Engineer: The target is a CheW-like domain-containing protein from unclassified Nitrosomonadales: MAESNAWILDFGQHFTAAVGAREVLHLLDVHSTFLVPCTPKYCNSVVAWRDRLLPVMDMASRLGGMTQQAKFIAVVGYQQRRGEYPQFGALLLSSPPLQATVNDEQACKLPENAQVWNGLAMACFDFHGEAVPVLDINRLFNTAPISA

The starting nanobody, numbered sequentially like the target, is: EVQLLESGGGLVQPGGSLRLSCAASGRALSEYSIGWFRQAPGKGREFVATITSRRDITYYGDSVKGRFTISRDNSKNTAYLQMNSLRAEDTAVYYCAAKYGLGIRRDSESSYAYWGQGTQVTVSS

Folding the sequences together gives this model.
Amino acid sequence: MAESNAWILDFGQHFTAAVGAREVLHLLDVHSTFLVPCTPKYCNSVVAWRDRLLPVMDMASRLGGMTQQAKFIAVVGYQQRRGEYPQFGALLLSSPPLQATVNDEQACKLPENAQVWNGLAMACFDFHGEAVPVLDINRLFNTAPISA
Amino acid sequence: EVQLLESGGGLVQPGGSLRLSCAASGRALSEYSIGWFRQAPGKGREFVATITSRRDITYYGDSVKGRFTISRDNSKNTAYLQMNSLRAEDTAVYYCAAKYGLGIRRDSESSYAYWGQGTQVTVSS
Repeated sequence: MAESNAWILDFGQHFTAAVGAREVLHLLDVHSTFLVPCTPKYCNSVVAWRDRLLPVMDMASRLGGMTQQAKFIAVVGYQQRRGEYPQFGALLLSSPPLQATVNDEQACKLPENAQVWNGLAMACFDFHGEAVPVLDINRLFNTAPISA
Repeated sequence: EVQLLESGGGLVQPGGSLRLSCAASGRALSEYSIGWFRQAPGKGREFVATITSRRDITYYGDSVKGRFTISRDNSKNTAYLQMNSLRAEDTAVYYCAAKYGLGIRRDSESSYAYWGQGTQVTVSS
């Protein structure tokens, strides 16, 4: 049975999803962010990390339209293609990430009440009797506030 | 959006039993994890029990383990809380709640998006 390590992320407003264990690089306490004018409300700020300014994504706002008060920021990394420089972003969290080990036999379909995740989730797994979508971080940040 | 309506509350003697029902409308109950919470006067809401949306896995608060049983009947779009061996400290308003069958934190009221209006259970001689 093949097993993978994941982080289950709590975005608040009843939104939860997982990412691969290697995709979360750092957990920050919520602190000063800087608003960026003329950007979507769900991704309208940046946070400084290791000499970079990272876009801060509010997943609850993106999926449900409500801004939430976060307690943590997860710094996430991804590569669009093998050999590319890693790219980085930030996700607002309501609680610390939960570590999970999942195997291929836990795979499930995205449930009917979670279709808002269509286009953002690449997979889904059963975690203790509940479905957890697996985020496509690359798609998430490549389709967020690029167009003006 | 799912709407929830509790019933089955009432007055019962210590040691007695009651069965609470939570009828769902607007959406199929099978789409949700269902929880029961209770609130005694002057106290916060206390987790009682939950049944998960997938595989009907059940969890119970420590104060009710072995005495209460949560179940559901998806064909009737209804969840149930069977309460046995009732005690005076079980007196409370009991609320049915639904969460999306997504994620974790089954015993936190903040995880539940939809709530019924509650039904009173009074355990008194």

Analyst: All structures and effects on binding here are computed by a predictive model, not measured.

Engineer: What happens with serine 33 to glutamate in CDR1, plus tyrosine 112 to tryptophan in CDR3?

Analyst: The variant ranks far lower, with no reliable binding pose. Ser33 hydrogen-bonds to the target's Glu130, which a glutamate might repel. Tyr112 only grazes the target's His14, but either mutation could be responsible.

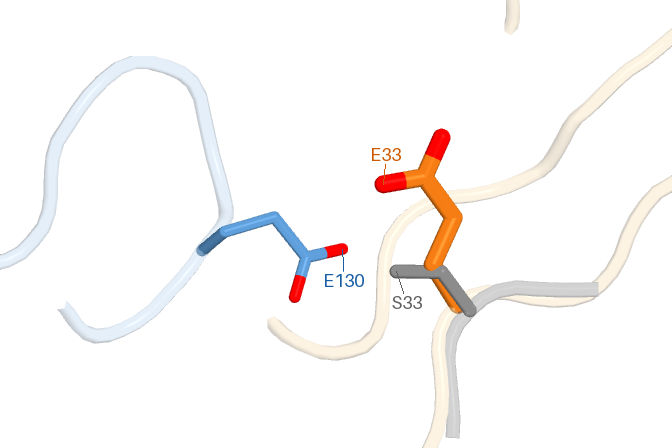
Serine 33 to glutamate beside the target's Glu130, with the old side chain gray, the new one orange and target residues blue. The close-ups each come from a single predicted structure, whose polar contacts are dashed; the text goes by what most predictions agree on, which may be fewer bonds.

Engineer: And tyrosine 100 to leucine, in CDR3?

Analyst: It is predicted to be tolerated, ranking about level, so the working design stays unchanged. Tyr100 rests against the target's His14 and Asn113. Leucine loses the first contact but keeps the second and adds a backbone hydrogen bond there, perhaps an even trade.

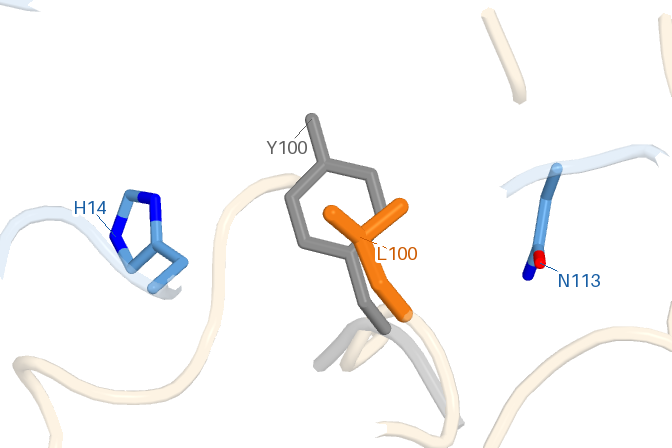
Tyrosine 100 to leucine, with the target's His14 and Asn113.

Engineer: How about serine 33 to asparagine?

Analyst: That is inferior by the score. Asparagine still hydrogen-bonds to the target's Glu130, and the binder's Arg106 gains a salt bridge there, but its Ile104 leaves the target's Ile8 and Leu98. The larger side chain may shift the binder off that hydrophobic patch.

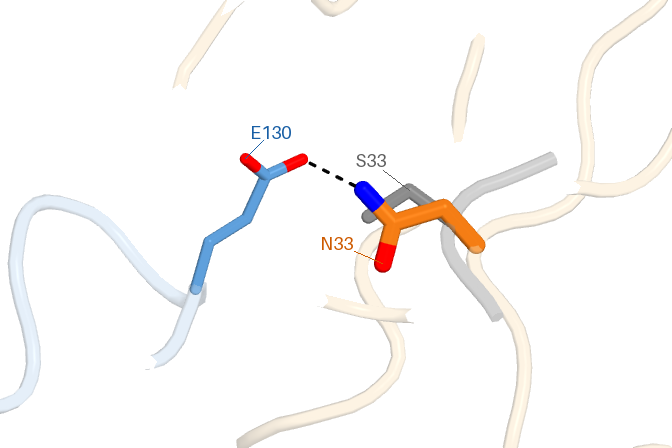
Serine 33 to asparagine, with the target's Glu130.

Engineer: What does threonine 52 to isoleucine do in CDR2?

Analyst: It is predicted to be severely damaging, leaving no dependable pose. Thr52 lies against the target's Gly129 and Glu130, where a bulkier, wholly nonpolar side chain may not fit.

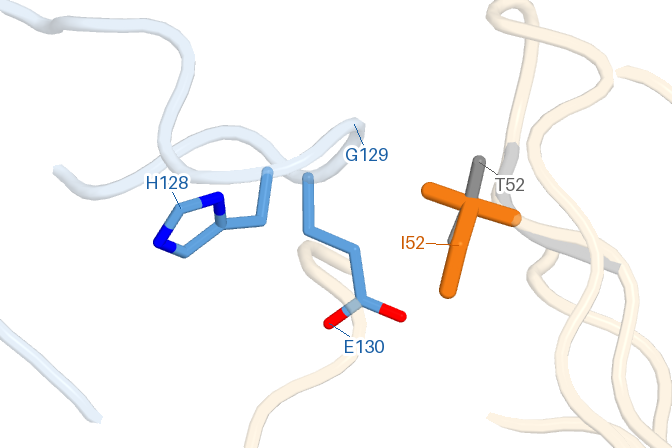
Threonine 52 to isoleucine, overlaid on the earlier pose, with the target's His128, Gly129 and Glu130.

Engineer: Suppose we pair isoleucine 57 to threonine in CDR2 with isoleucine 104 to valine in CDR3.

Analyst: The pair ranks lower. Val104 still reaches the target's Ile8, Leu98 and Phe127, while Thr57 gives up isoleucine's packing against the target's His128. Lost nonpolar surface at either position may outweigh the new hydrogen bonds from the binder's Thr52 and Tyr59 to the target backbone.

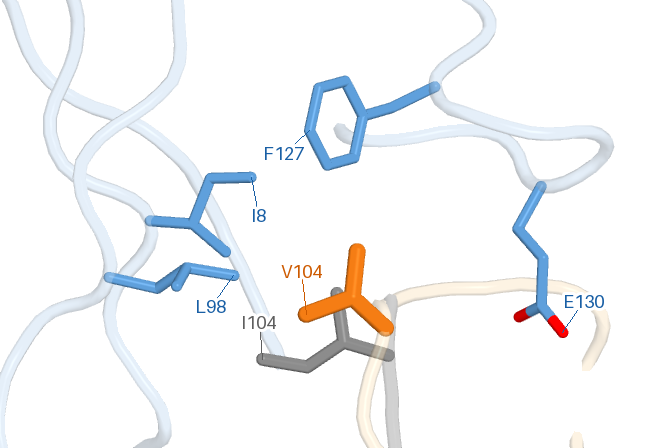
Isoleucine 104 to valine, with the target's Ile8, Leu98, Phe127 and Glu130.

Engineer: What about serine 33 to tryptophan?

Analyst: The variant is far inferior by the score and cannot be placed with confidence. A large indole replaces the small hydroxyl that bonds to the target's Glu130, probably crowding the site.

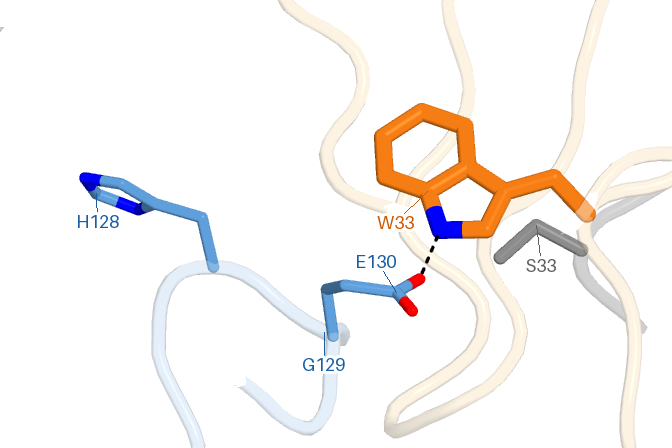
Serine 33 to tryptophan, with the target's His128, Gly129 and Glu130.

Engineer: How do serine 53 to tyrosine in CDR2 and glycine 101 to proline in CDR3 fare together?

Analyst: They rank higher, and this becomes the working design. Ser53 only brushes the target's Gly129, whereas tyrosine also skims Pro111, Glu130 and Ala131. Pro101 exchanges glycine's backbone hydrogen bond with the target's Ala131 for packing against Asn113 and Ala114. The binder's Leu102 now reaches the target's Trp117 and Pro133, though some contacts elsewhere disappear. Proline may stiffen the loop usefully, but the credit cannot be divided.

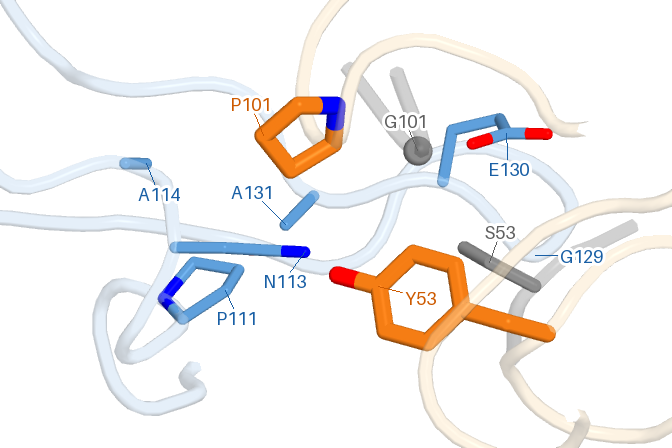
Glycine 101 to proline and serine 53 to tyrosine, with the target's Pro111, Asn113, Ala114 and Gly129 through Ala131.

Engineer: What if we then change tyrosine 53 to lysine?

Analyst: That ranks much lower. Of tyrosine's light contacts, lysine keeps only the target's Gly129, and the binder's Lys99, Tyr100 and Pro101 rearrange their contacts. The ring may support the neighboring loop, though such faint contacts hardly explain so large a drop.

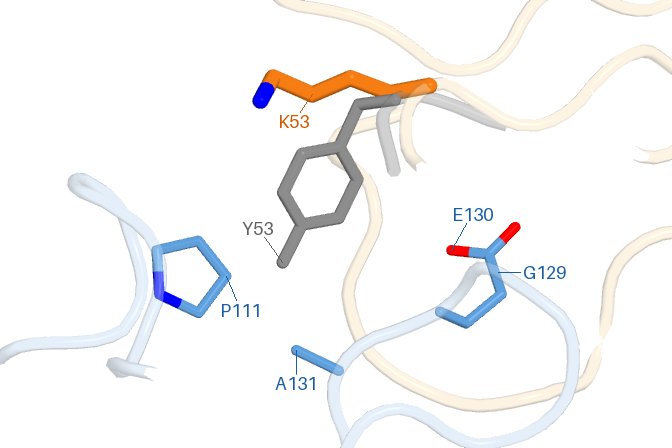
Tyrosine 53 to lysine, with the target's Pro111 and Gly129 through Ala131.

Engineer: Take tyrosine 53 to tryptophan, arginine 54 to glutamate and arginine 105 to histidine.

Analyst: The combination is predicted to be strongly damaging. Trp53 settles against the target's Pro111, but Glu54 replaces a salt bridge to the target's Asp126 with like charges side by side. His105 reduces the salt bridge with the target's Asp10 to a hydrogen bond. Poorer charge matching is the likely cause, though no mutation is isolated.

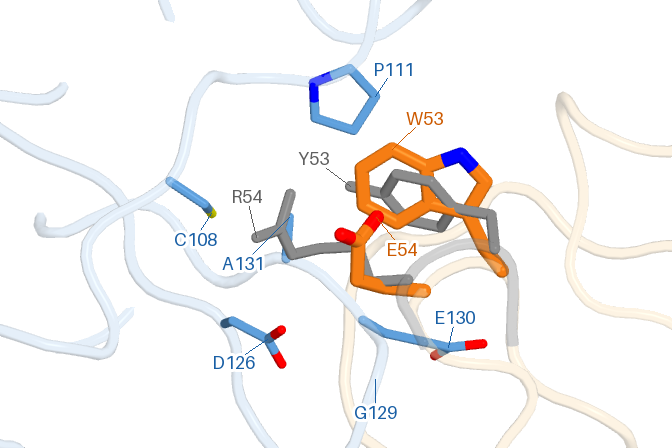
Arginine 54 to glutamate and tyrosine 53 to tryptophan, with target residues including Cys108, Pro111, Asp126 and Gly129.

Engineer: And arginine 55 to tyrosine in CDR2, with lysine 99 to arginine in CDR3?

Analyst: This variant ranks far lower and has no trustworthy pose. In the working design, Arg55 forms a salt bridge with the target's Asp126, and Lys99 with its Glu130. Arginine keeps the charge at 99 while tyrosine removes it at 55, making the latter my tentative suspect.

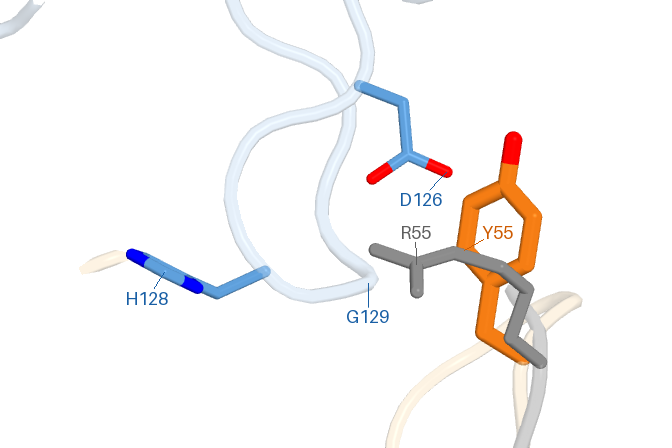
Arginine 55 to tyrosine, overlaid on the earlier pose, with the target's Asp126, His128 and Gly129.

Engineer: Where does serine 33 to tyrosine land?

Analyst: Far lower in the ranking, again without a credible pose. Tyrosine has a hydroxyl too, but on a much longer side chain. Since every larger replacement fares worse than serine, space beside the target's Glu130 seems tight.

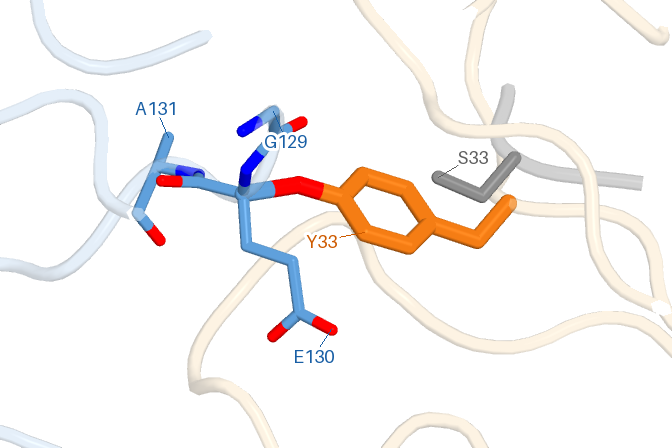
Serine 33 to tyrosine, with the target's Gly129, Glu130 and Ala131.

Engineer: Consider arginine 55 to tyrosine, tyrosine 59 to serine and lysine 99 to asparagine.

Analyst: Together they are predicted to be very damaging, and the pose becomes uncertain. Tyr59 only grazes the target's His128, but the other two mutations remove positive partners for its Asp126 and Glu130, which plausibly matters more.

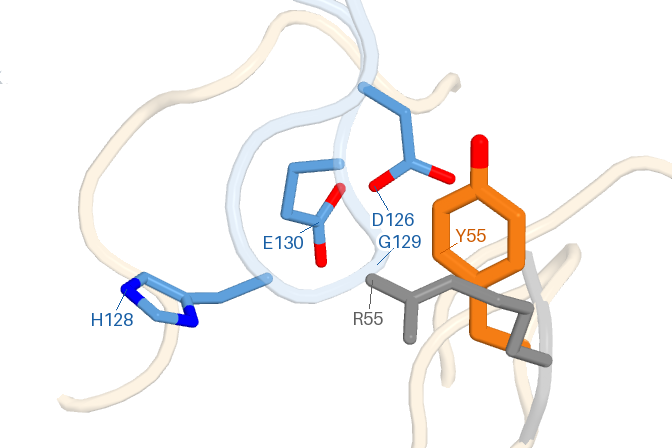
Arginine 55 to tyrosine, overlaid on the earlier pose, with the target's Asp126 and His128 through Glu130.

Engineer: What comes of tyrosine 100 to glycine?

Analyst: It is inferior by the score. Packing against the target's His14 dwindles to a light touch, and the binder's Pro101 and Ile57 lose contacts too. Leucine is tolerated earlier without packing on His14, so the problem may be glycine's flexibility or lack of bulk.

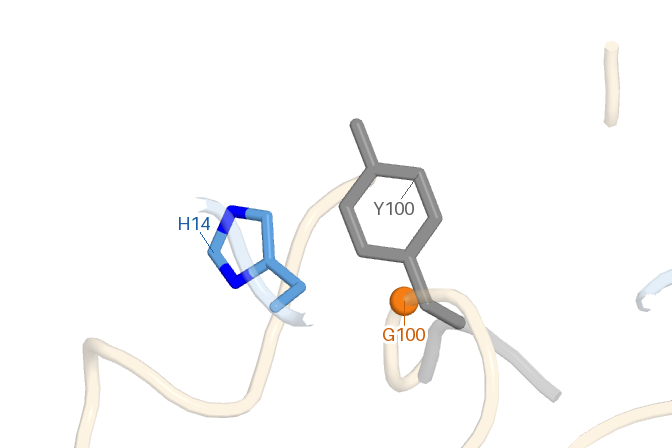
Tyrosine 100 to glycine, with the target's His14.

Engineer: And leucine 102 to tyrosine, in CDR3?

Analyst: That is predicted to be advantageous and joins the working design. Like leucine, tyrosine contacts the target's Ala114, Trp117 and Pro133. It lets go of Pro111 and Ala131 but reaches His14 and Phe15, with a backbone hydrogen bond to Thr16. The broader ring appears to span this largely nonpolar surface better.

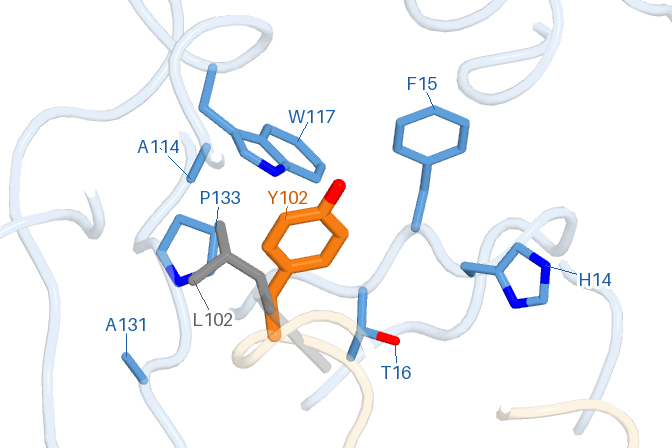
Leucine 102 to tyrosine, with target residues including His14, Phe15, Thr16, Trp117 and Pro133.

Engineer: How about glutamate 31 to tyrosine in CDR1, with lysine 99 to tyrosine and serine 110 to glutamine in CDR3?

Analyst: By the score, that is greatly inferior. Tyr31 keeps the backbone hydrogen bond to the target's Asn113 and adds contacts with Glu112. However, Tyr99 offers the target's Glu130 a hydrogen bond instead of a salt bridge, and the binder's positions 110 and 111 lose their backbone bonds to the target's His14. Those losses may dominate.

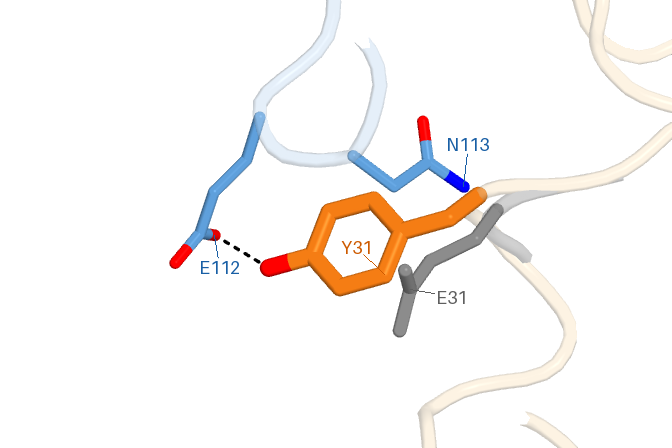
Glutamate 31 to tyrosine, with the target's Glu112 and Asn113.

Engineer: What about lysine 99 to arginine, glycine 103 to tyrosine and serine 111 to alanine, all in CDR3?

Analyst: This variant is superior by the score, and all three mutations enter the working design. Arg99 preserves the salt bridge to the target's Glu130, and Ala111 the backbone bond to its His14. Where glycine makes only glancing contact, Tyr103 hydrogen-bonds to the target's Asp10 and lies against it, His14, Phe15 and Thr16. Filling that space may drive the gain, though it is not tested alone. Arginine can evidently fit at 99, which adds to my suspicion of tyrosine at 55.

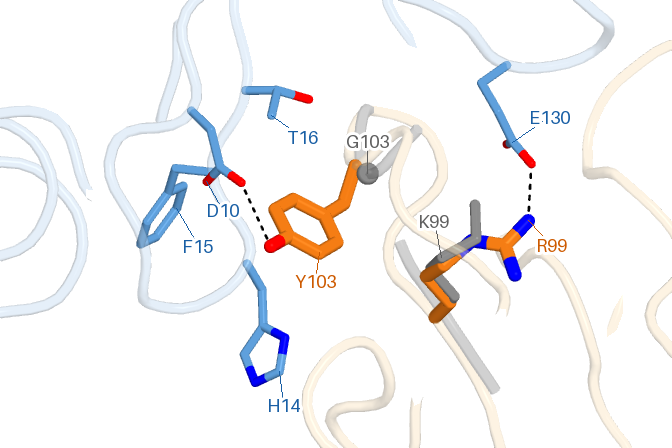
Glycine 103 to tyrosine and lysine 99 to arginine, with the target's Asp10, His14, Phe15, Thr16 and Glu130.

Engineer: And glutamate 31 to aspartate, tyrosine 32 to phenylalanine and tyrosine 112 to phenylalanine?

Analyst: These rank lower. Asp31 retains the backbone bond to the target's Asn113, and the rings at 32 and 112 still just brush its Asn113 and His14, respectively. The binder's Ile104 loses a backbone bond to the target's Thr16, but the contacts otherwise explain little.

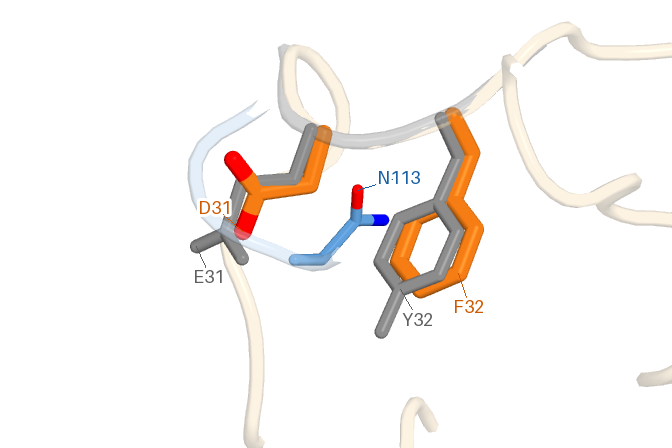
Glutamate 31 to aspartate and tyrosine 32 to phenylalanine, with the target's Asn113.

Engineer: Which design comes out best overall?

Analyst: The one carrying Tyr53, Arg99, Pro101, Tyr102, Tyr103 and Ala111. It ranks far higher than the start, with a confidently predicted interface: EVQLLESGGGLVQPGGSLRLSCAASGRALSEYSIGWFRQAPGKGREFVATITYRRDITYYGDSVKGRFTISRDNSKNTAYLQMNSLRAEDTAVYYCAARYPYYIRRDSESAYAYWGQGTQVTVSS

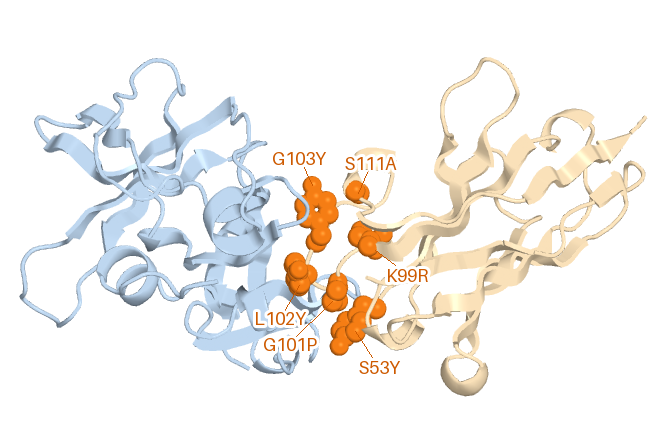
The final complex, with the target pale blue, the binder pale orange and the mutated side chains as orange spheres.

Engineer: So what does this target want from a binder?

Analyst: The predictions favor positive charges facing its acidic residues: Arg54 and Arg55 at the target's Asp126, lysine or arginine 99 at its Glu130, and Arg105 at its Asp10. They also favor a CDR3 rich in rings, with Pro101 against the target's Pro111 and Asn113, Tyr102 on its Phe15, Trp117 and Pro133, and Tyr103 across its Asp10 and His14 through Thr16. The binder's Ile104 covers the target's Ile8 and Phe127, and Ile57 its His128.

On the binder, they favor keeping small, polar Ser33 and Thr52 beside the target's Glu130, tyrosine at 53, and a substantial side chain at 100. What they disfavor is added bulk at 33 or 52, lysine at 53, glycine at 100, and combinations that remove or reverse those positive charges.